The target is a universal stress protein from Cyanobacteriota. Its binding site combines a long loop rich in tyrosine and proline, a helix lined with aromatic side chains, and a neighbouring patch of leucines and charged residues.

Target sequence: MYQKILVALDNSPARSTLLEKAISMAKAMQADLMLVHALSAYDESSPGLPVQSYHSYYPSVDSFAWETYQKRWLAYEKAEAEDLQKAVEEASAQEVKAEFKQAAGDPGRVICNVARSWEADLILIGNRGRTGLSEFLLGSVSNYVMHHAPCSVLVVHNKPTAKKSSAKHQTATVGTST

The starting design is a 73-residue helical minibinder: SEEELQELLMKQVFHLVFPYYKEIDDEEELKRIVKSELEEFGKDHGLSEEQTELMIQWMRELVEALFEKKKKQ

Predicted structure:
Amino acid sequence: MYQKILVALDNSPARSTLLEKAISMAKAMQADLMLVHALSAYDESSPGLPVQSYHSYYPSVDSFAWETYQKRWLAYEKAEAEDLQKAVEEASAQEVKAEFKQAAGDPGRVICNVARSWEADLILIGNRGRTGLSEFLLGSVSNYVMHHAPCSVLVVHNKPTAKKSSAKHQTATVGTST
Amino acid sequence: SEEELQELLMKQVFHLVFPYYKEIDDEEELKRIVKSELEEFGKDHGLSEEQTELMIQWMRELVEALFEKKKKQ
């Protein structure tokens, strides 16, 4: 049925589960697998701003801060590529032909652009591409992908972690001030 | 909050500029490409024209500063 499956990976805890599902589907369908990761501002592993505390329309750029940012970006880019390469090797160990693509940009646009250029016929994506403040302010990546994808989209819902502890949760009780 | 949104938008500008800056040595071509990406980002995320223009202005200032530093080397 599907022959070219694209999976969009992020740095969330659900990454490994989504990857396992993608490899399993590609193996069952004898499909090629493309692993995509966007190097984006919303990735918690991405470098912080090279400048601090802007509250105006006119940010300034310190040359030392920019040089530090460049080094952090290159390290981030390299670490993410190494993780994607490991994921390709995991797919290959299960006899799935896989490759990866890493690109900077807005995750939804990156995913759809790669799907278009690689001619994917299915996109697998998690239901939480952005989390916390980013999702609240900018919306969800999966919603963008569903509206703009050139092909079918399967949104994989992650089950809540099984860690529903019945034990009382620990609180750090050190001098509370109000 | 609007301040938190502005920080995210500024981070988006920086994250878009740097990867293209690595590959494109022409200041005007870099500005053109990133401007197009920011316009699409603004449309896709429902940003106002003012917010999108602010991102474009930040991008221009950043790119100009980066190329000024290149010329001094």
């Amino acid at each position: 049925m599907y022959q070219k499956i694209l999976v969009a990976l992020d740095n969330s805890p659900a990454r490994s589960t989504l990857l396992e599902k993608a490899i399993s589907m590609a193996k069952a369908m004898q499909a090629d697998l493309m692993l995509v990761h966007a190097l984006s501002a919303y990735d918690e592993s991405s470098p912080g701003l090279p400048v601090q505390s802007y509250h105006s329309y006119y940010p300034s750029v310190d040359s030392f801060a920019w040089e530090t940012y460049q080094k952090r970006w290159l390290a981030y880019e390299k670490a993410e590529a190494e993780d994607l390469q490991k994921a390709v090797e995991e797919a290959s160990a299960q006899e799935v032909k896989a490759e990866f693509k890493q690109a900077a940009g807005d995750p939804g646009r990156v995913i759809c652009n790669v799907a278009r250029s690689w001619e994917a016929d299915l996109i697998l994506i998690g239901n939480r591409g952005r989390t916390g403040l980013s999702e609240f302010l900018l919306g969800s990546v999966s919603n963008y992908v569903m509206h703009h994808a050139p092909c079918s989209v399967l949104v994989v819902h992650n089950k809540p972690t099984a860690k529903k502890s019945s034990a009382k949760h620990q609180t750090a009780t050190v001098g509370t001030s109000t | 909050s609007e301040e938190e949104l502005q920080e995210l938008l500024m981070k988006q500008v920086f994250h878009l500029v740097f990867p293209y800056y690595k590959e494109i040595d022409d200041e005007e071509e870099l500005k053109r490409i990133v401007k197009s990406e920011l316009e699409e980002f603004g449309k896709d995320h429902g940003l106002s024209e003012e917010q999108t223009e602010l991102m474009i202005q930040w991008m221009r200032e950043l790119v100009e500063a980066l190329f000024e530093k290149k010329k001094k080397q």

Both the structures and the outcomes here are computed, so each verdict comes from a prediction and not from an assay. Every variant is built on the working design, the best so far, and compared with it.

The first swap is A65->Q, in the binder's third helix, where alanine makes no steady contact with the target. It is predicted to improve binding and enters the working design. Glutamine hydrogen-bonds to the backbone of target P59 and V61, so its longer, polar side chain probably helps by reaching loop atoms that alanine cannot.

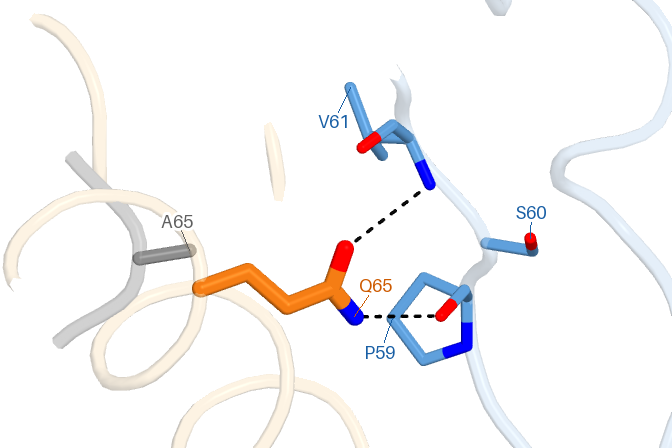
A65->Q beside target P59, S60 and V61, with the old side chain gray, the new one orange and target residues blue. Each close-up shows one of several predicted models, with close polar atoms joined by dashes; the text counts only contacts that most of the models share.

Next comes Y21->R + W58->M. In the first helix, binder Y21 rests against target W66; in the third, W58 packs on target P59 and hydrogen-bonds to the backbone of Y57. The pair ranks lower and is dropped. Arginine finds no lasting partner, while methionine touches target Y57 and P59 without the hydrogen bond. Losing either aromatic ring could be the cost.

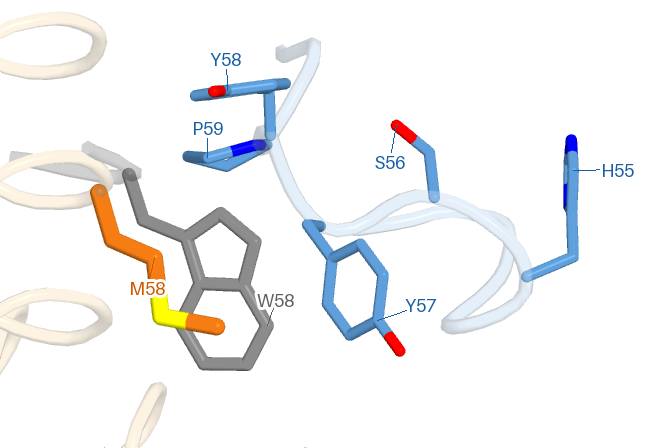
W58->M with the target loop from H55 to P59.

F14->Q + L66->Q changes two hydrophobic residues. Binder F14, in the first helix, sits among target L49, P50, P59, V61 and W66, and binder L66, in the third, also touches W66. This variant ranks far lower, and the model cannot place it on the target with confidence. Putting polar amides against a greasy surface is a plausible cause, though the blame cannot be divided.

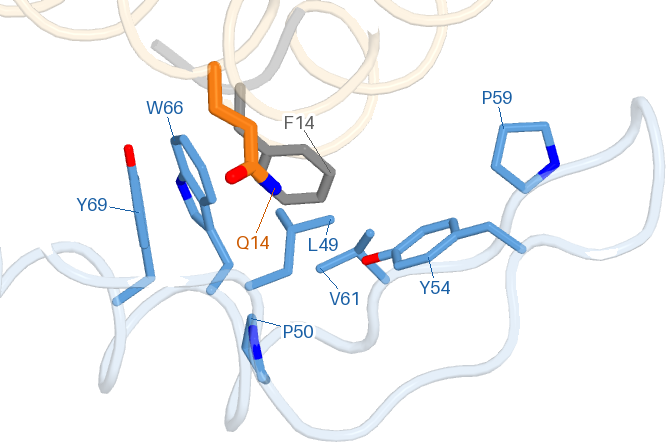
F14->Q among target L49, P50, Y54, P59, V61, W66 and Y69.

In E4->Q + E61->P, the binder's glutamates start out against target L133 and Y58, respectively. The ranking holds about level, and the working design stays. Glutamine keeps the L133 contact, whereas proline only grazes Y58. Neither negative charge appears essential.

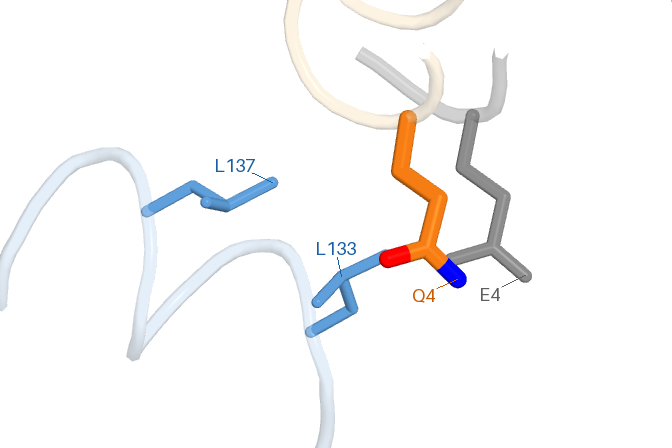
E4->Q near target L133 and L137.

L8->F alters a first-helix leucine that lies against target Y42, L133 and L137. The variant ranks higher and is carried forward. Phenylalanine keeps Y42 and now meets A41, S134 and L138 in place of the other two. The broader ring probably fills the space between the target's loop and its leucine patch more fully.

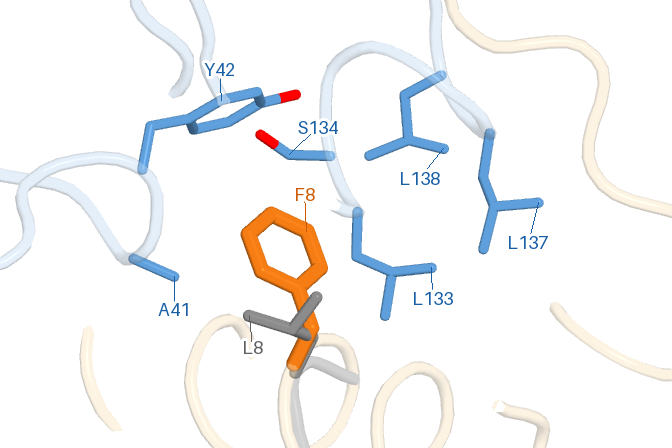
L8->F with target A41, Y42, L133, S134, L137 and L138.

The next variant is Q6->R + F14->T. Binder Q6 just brushes target Y57, while F14 spreads across L49, P50, P59, V61, W66 and Y69, with a backbone hydrogen bond to Y69. Together the swaps are predicted to improve binding, and both are kept. Arginine packs against target Y57, and threonine retains P50 and Y69, including the hydrogen bond. Binder W58 also gains target V51, and Q57 gains Y58. The loop may settle differently around the smaller residue, but neither swap can claim the gain alone.

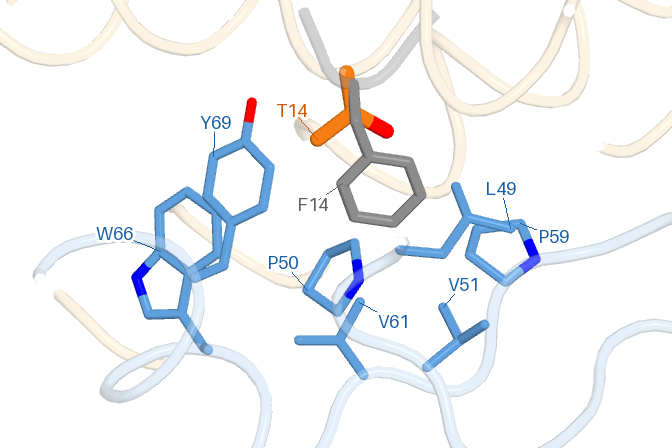
F14->T amid target L49, P50, V51, P59, V61, W66 and Y69.

T14->A trims the threonine that touches target P50 and Y69. The design falls far down the ranking, so threonine stays. Alanine still meets Y69 but loses P50 and the backbone hydrogen bond, and binder R6 and Y21 lose their packing too. A lone methyl group seems too small to support the loop here.

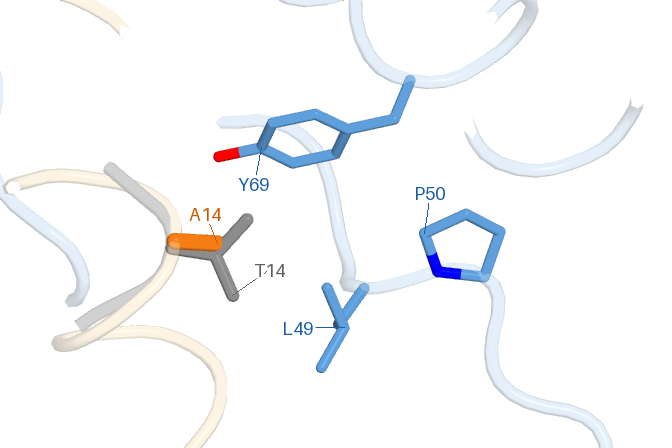
T14->A next to target L49, P50 and Y69.

Q12->N shortens a first-helix side chain that packs on target A41 and hydrogen-bonds to its backbone. This is predicted to impair binding and is set aside. Asparagine has the same amide but hardly reaches A41, which suggests that glutamine's extra carbon is needed to deliver the hydrogen bond.

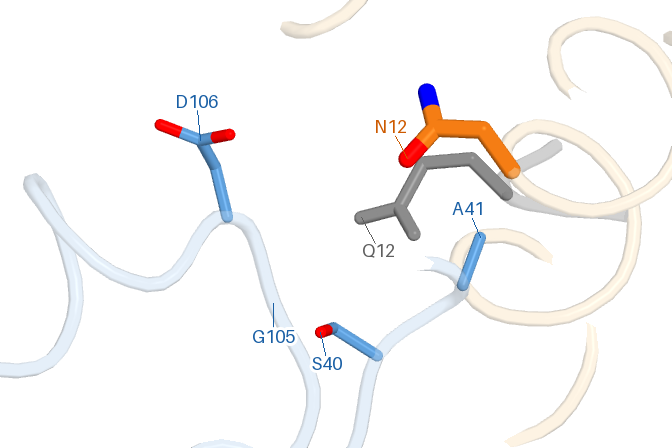
Q12->N near target S40, A41, G105 and D106.

Near the binder's N-terminus, E3->D + R6->N replaces a glutamate that skims target H55 and the arginine lying on Y57. Little changes in the ranking, and the pair is not adopted. Aspartate has no stable contact, and asparagine only brushes target S56. Arginine's packing on Y57 therefore looks dispensable.

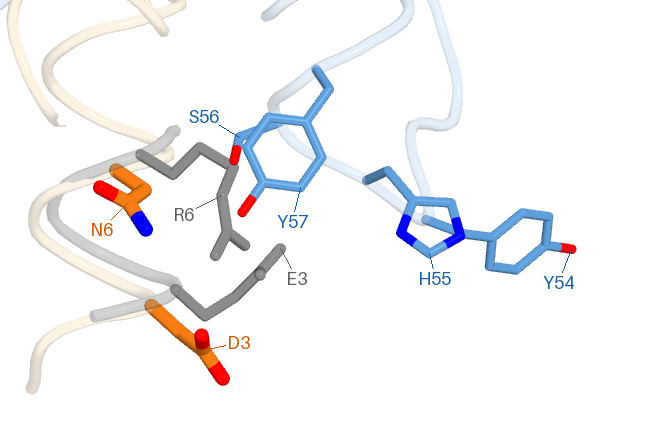
R6->N + E3->D alongside target Y54, H55, S56 and Y57.

Then comes E4->D + H15->L. Binder E4 touches target L133. Binder H15, midway along the first helix, nestles among target S40, A41, S46, P47, Y69 and W73, and its side chain hydrogen-bonds to S46 and Y69. The result ranks lower and is discarded. Aspartate merely grazes target L137, while leucine shifts toward L39, S40 and A104 and keeps only a backbone hydrogen bond to Y69. Losing histidine's polar ring is the likelier explanation, although it is not tested alone.

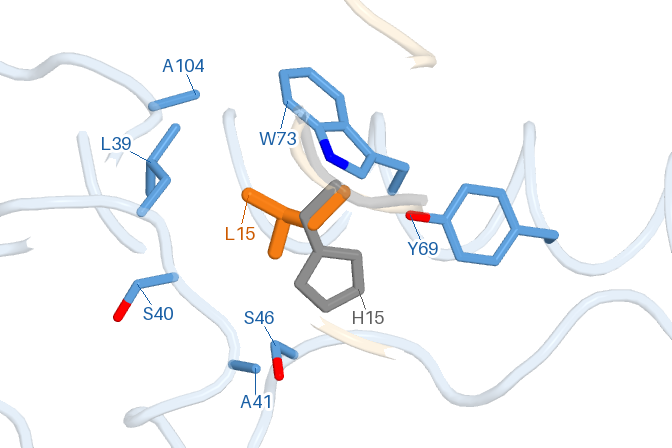
H15->L with target L39, S40, A41, S46, Y69, W73 and A104.

L5->M changes a first-helix leucine resting on target L137. Predicted binding is essentially unchanged, so leucine remains. Methionine leans on target L133 instead, apparently trading one hydrophobic contact for a comparable one.

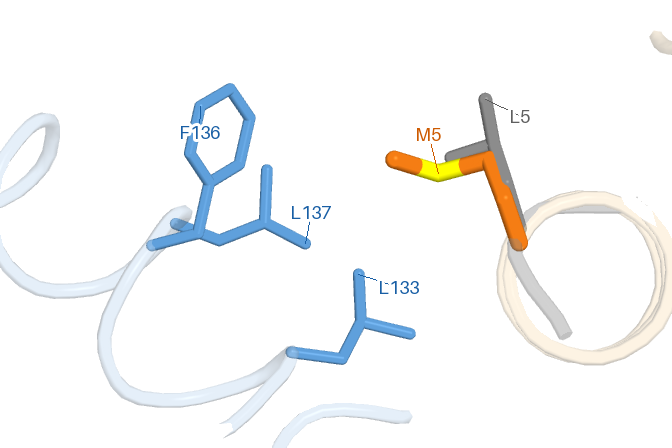
L5->M beside target L133, F136 and L137.

F8->M + F18->N replaces two rings in the first helix. Binder F8 packs on target A41, Y42 and L138, and F18 lies along target W66, Y69, Q70 and W73. The combination is predicted to impair binding and goes no further. Methionine touches only S134. Asparagine keeps W66 and Y69 and hydrogen-bonds to Q70, but loses W73. Reduced packing at either position could be responsible.

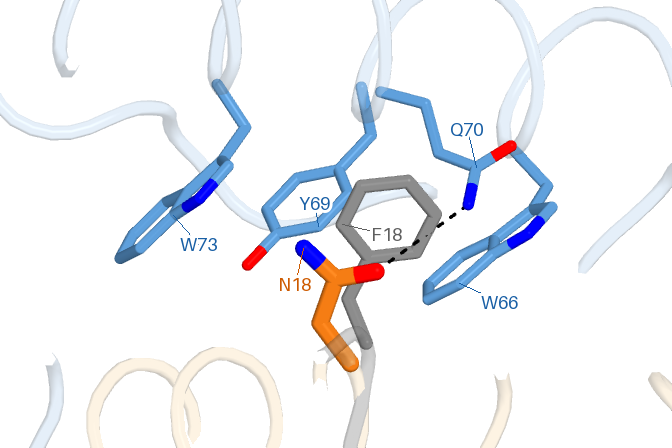
F18->N, paired here with F8->M, against target W66, Y69, Q70 and W73.

F18->N is then tried alone, removing the same ring from the target's aromatic helix. It ranks about even with the working design, which is left as it is. Asparagine still packs on target W66 and Y69, and that appears to be enough. The previous drop thus points to F8->M, alone or in combination, and supports the value of a ring at binder position 8.

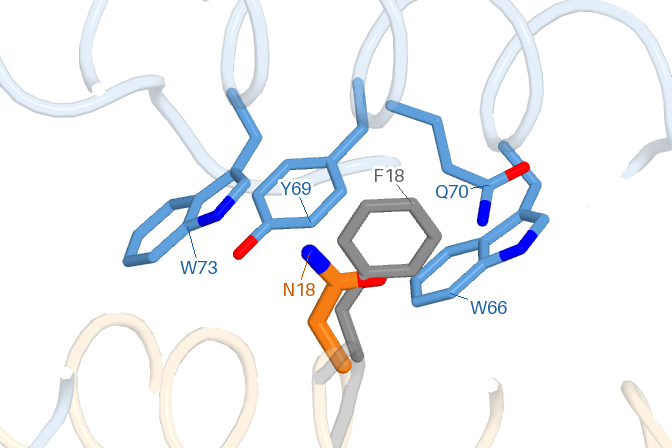
The single swap F18->N against target W66, Y69, Q70 and W73.

D44->R + K69->Y involves the second and third helices. Binder D44 forms a salt bridge with target R109 and a hydrogen bond with Y144, while sitting close to the like-charged D106. Binder K69 packs on target V61 and hydrogen-bonds to its backbone. The variant ranks much lower and is rejected. Arginine pairs with D106, but it now faces the positive R109 and loses the Y144 hydrogen bond. Tyrosine leaves V61 for target S63 and E67, hydrogen-bonding to the latter. Charge repulsion, the lost grip on the loop, or both may outweigh the new contacts.

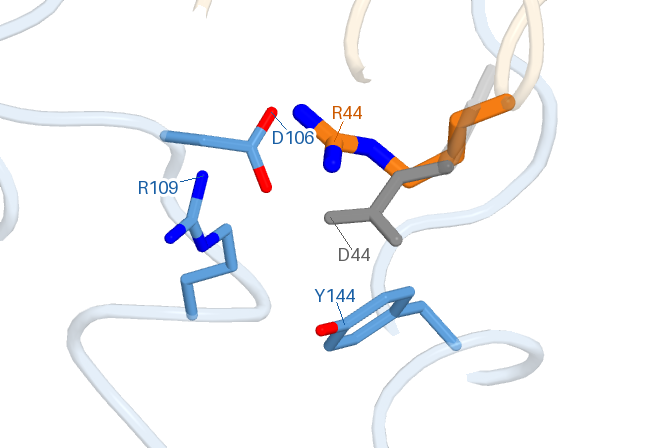
D44->R among target D106, R109 and Y144.

With F18->Y + L66->V, the binder residues involved are the ring lying along target W66, Y69, Q70 and W73 and a leucine that also touches W66. This pair ranks higher and joins the working design. Both new residues keep the same partners, and binder L54 picks up target Y58. The contacts do not clearly explain the gain or show which swap supplies it.

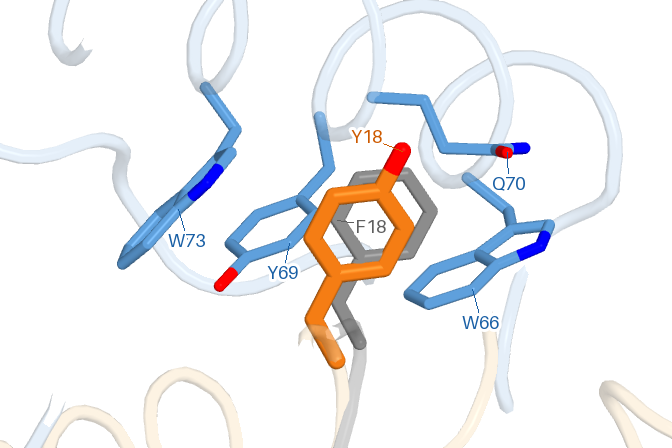
F18->Y along target W66, Y69, Q70 and W73.

T14->A returns on this updated design, where the binder's threonine still packs on target P50 and Y69. Once again it is predicted to impair binding severely, and threonine is retained. Alanine touches Y69 and this time makes the backbone hydrogen bond, yet P50 is lost as before. That shared loss suggests that packing against the proline matters more than the bond.

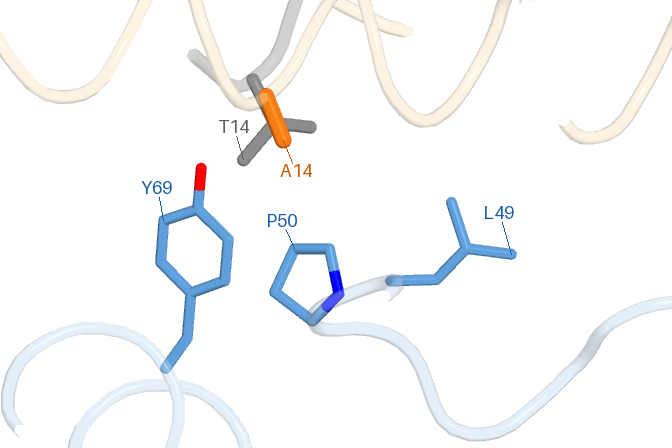
T14->A in the updated design, with target L49, P50 and Y69.

The best design overall carries Q6->R + L8->F + F14->T + F18->Y + A65->Q + L66->V. It ranks far above the start, and its interface is predicted with confidence.

Final sequence: SEEELREFLMKQVTHLVYPYYKEIDDEEELKRIVKSELEEFGKDHGLSEEQTELMIQWMRELVEQVFEKKKKQ

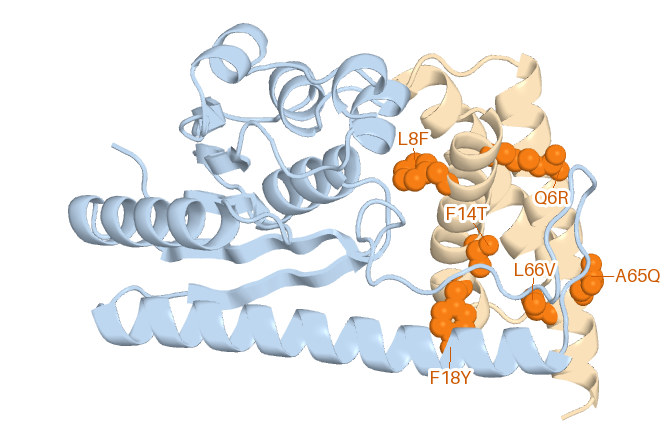
The final complex, with the target pale blue, the binder pale orange and the side chains that differ from the start shown as orange spheres.

For this target, the predictions favor a first helix that fits closely against the long loop. Binder position 8 prefers an aromatic ring near target A41, Y42 and L138, and position 12 a glutamine long enough to reach the backbone of A41. Position 14 needs enough side chain to meet target P50, which threonine provides. In the third helix, glutamine at 65 is favored for hydrogen bonding to the loop backbone around target V61.

With less certainty, since they were changed only in pairs, the predictions also support binder H15 between target S46 and Y69, aromatics at 21 and 58, an acid at 44 facing target R109, and lysine at 69. Tyrosine at 18 with valine at 66 suits the surface around target W66, though 18 also tolerates asparagine, and positions 3 to 6 accept some variation. The changes to avoid are alanine at 14, a shorter amide at 12, glutamines at both 14 and 66, and probably a flexible chain at 8 or a positive charge beside target R109.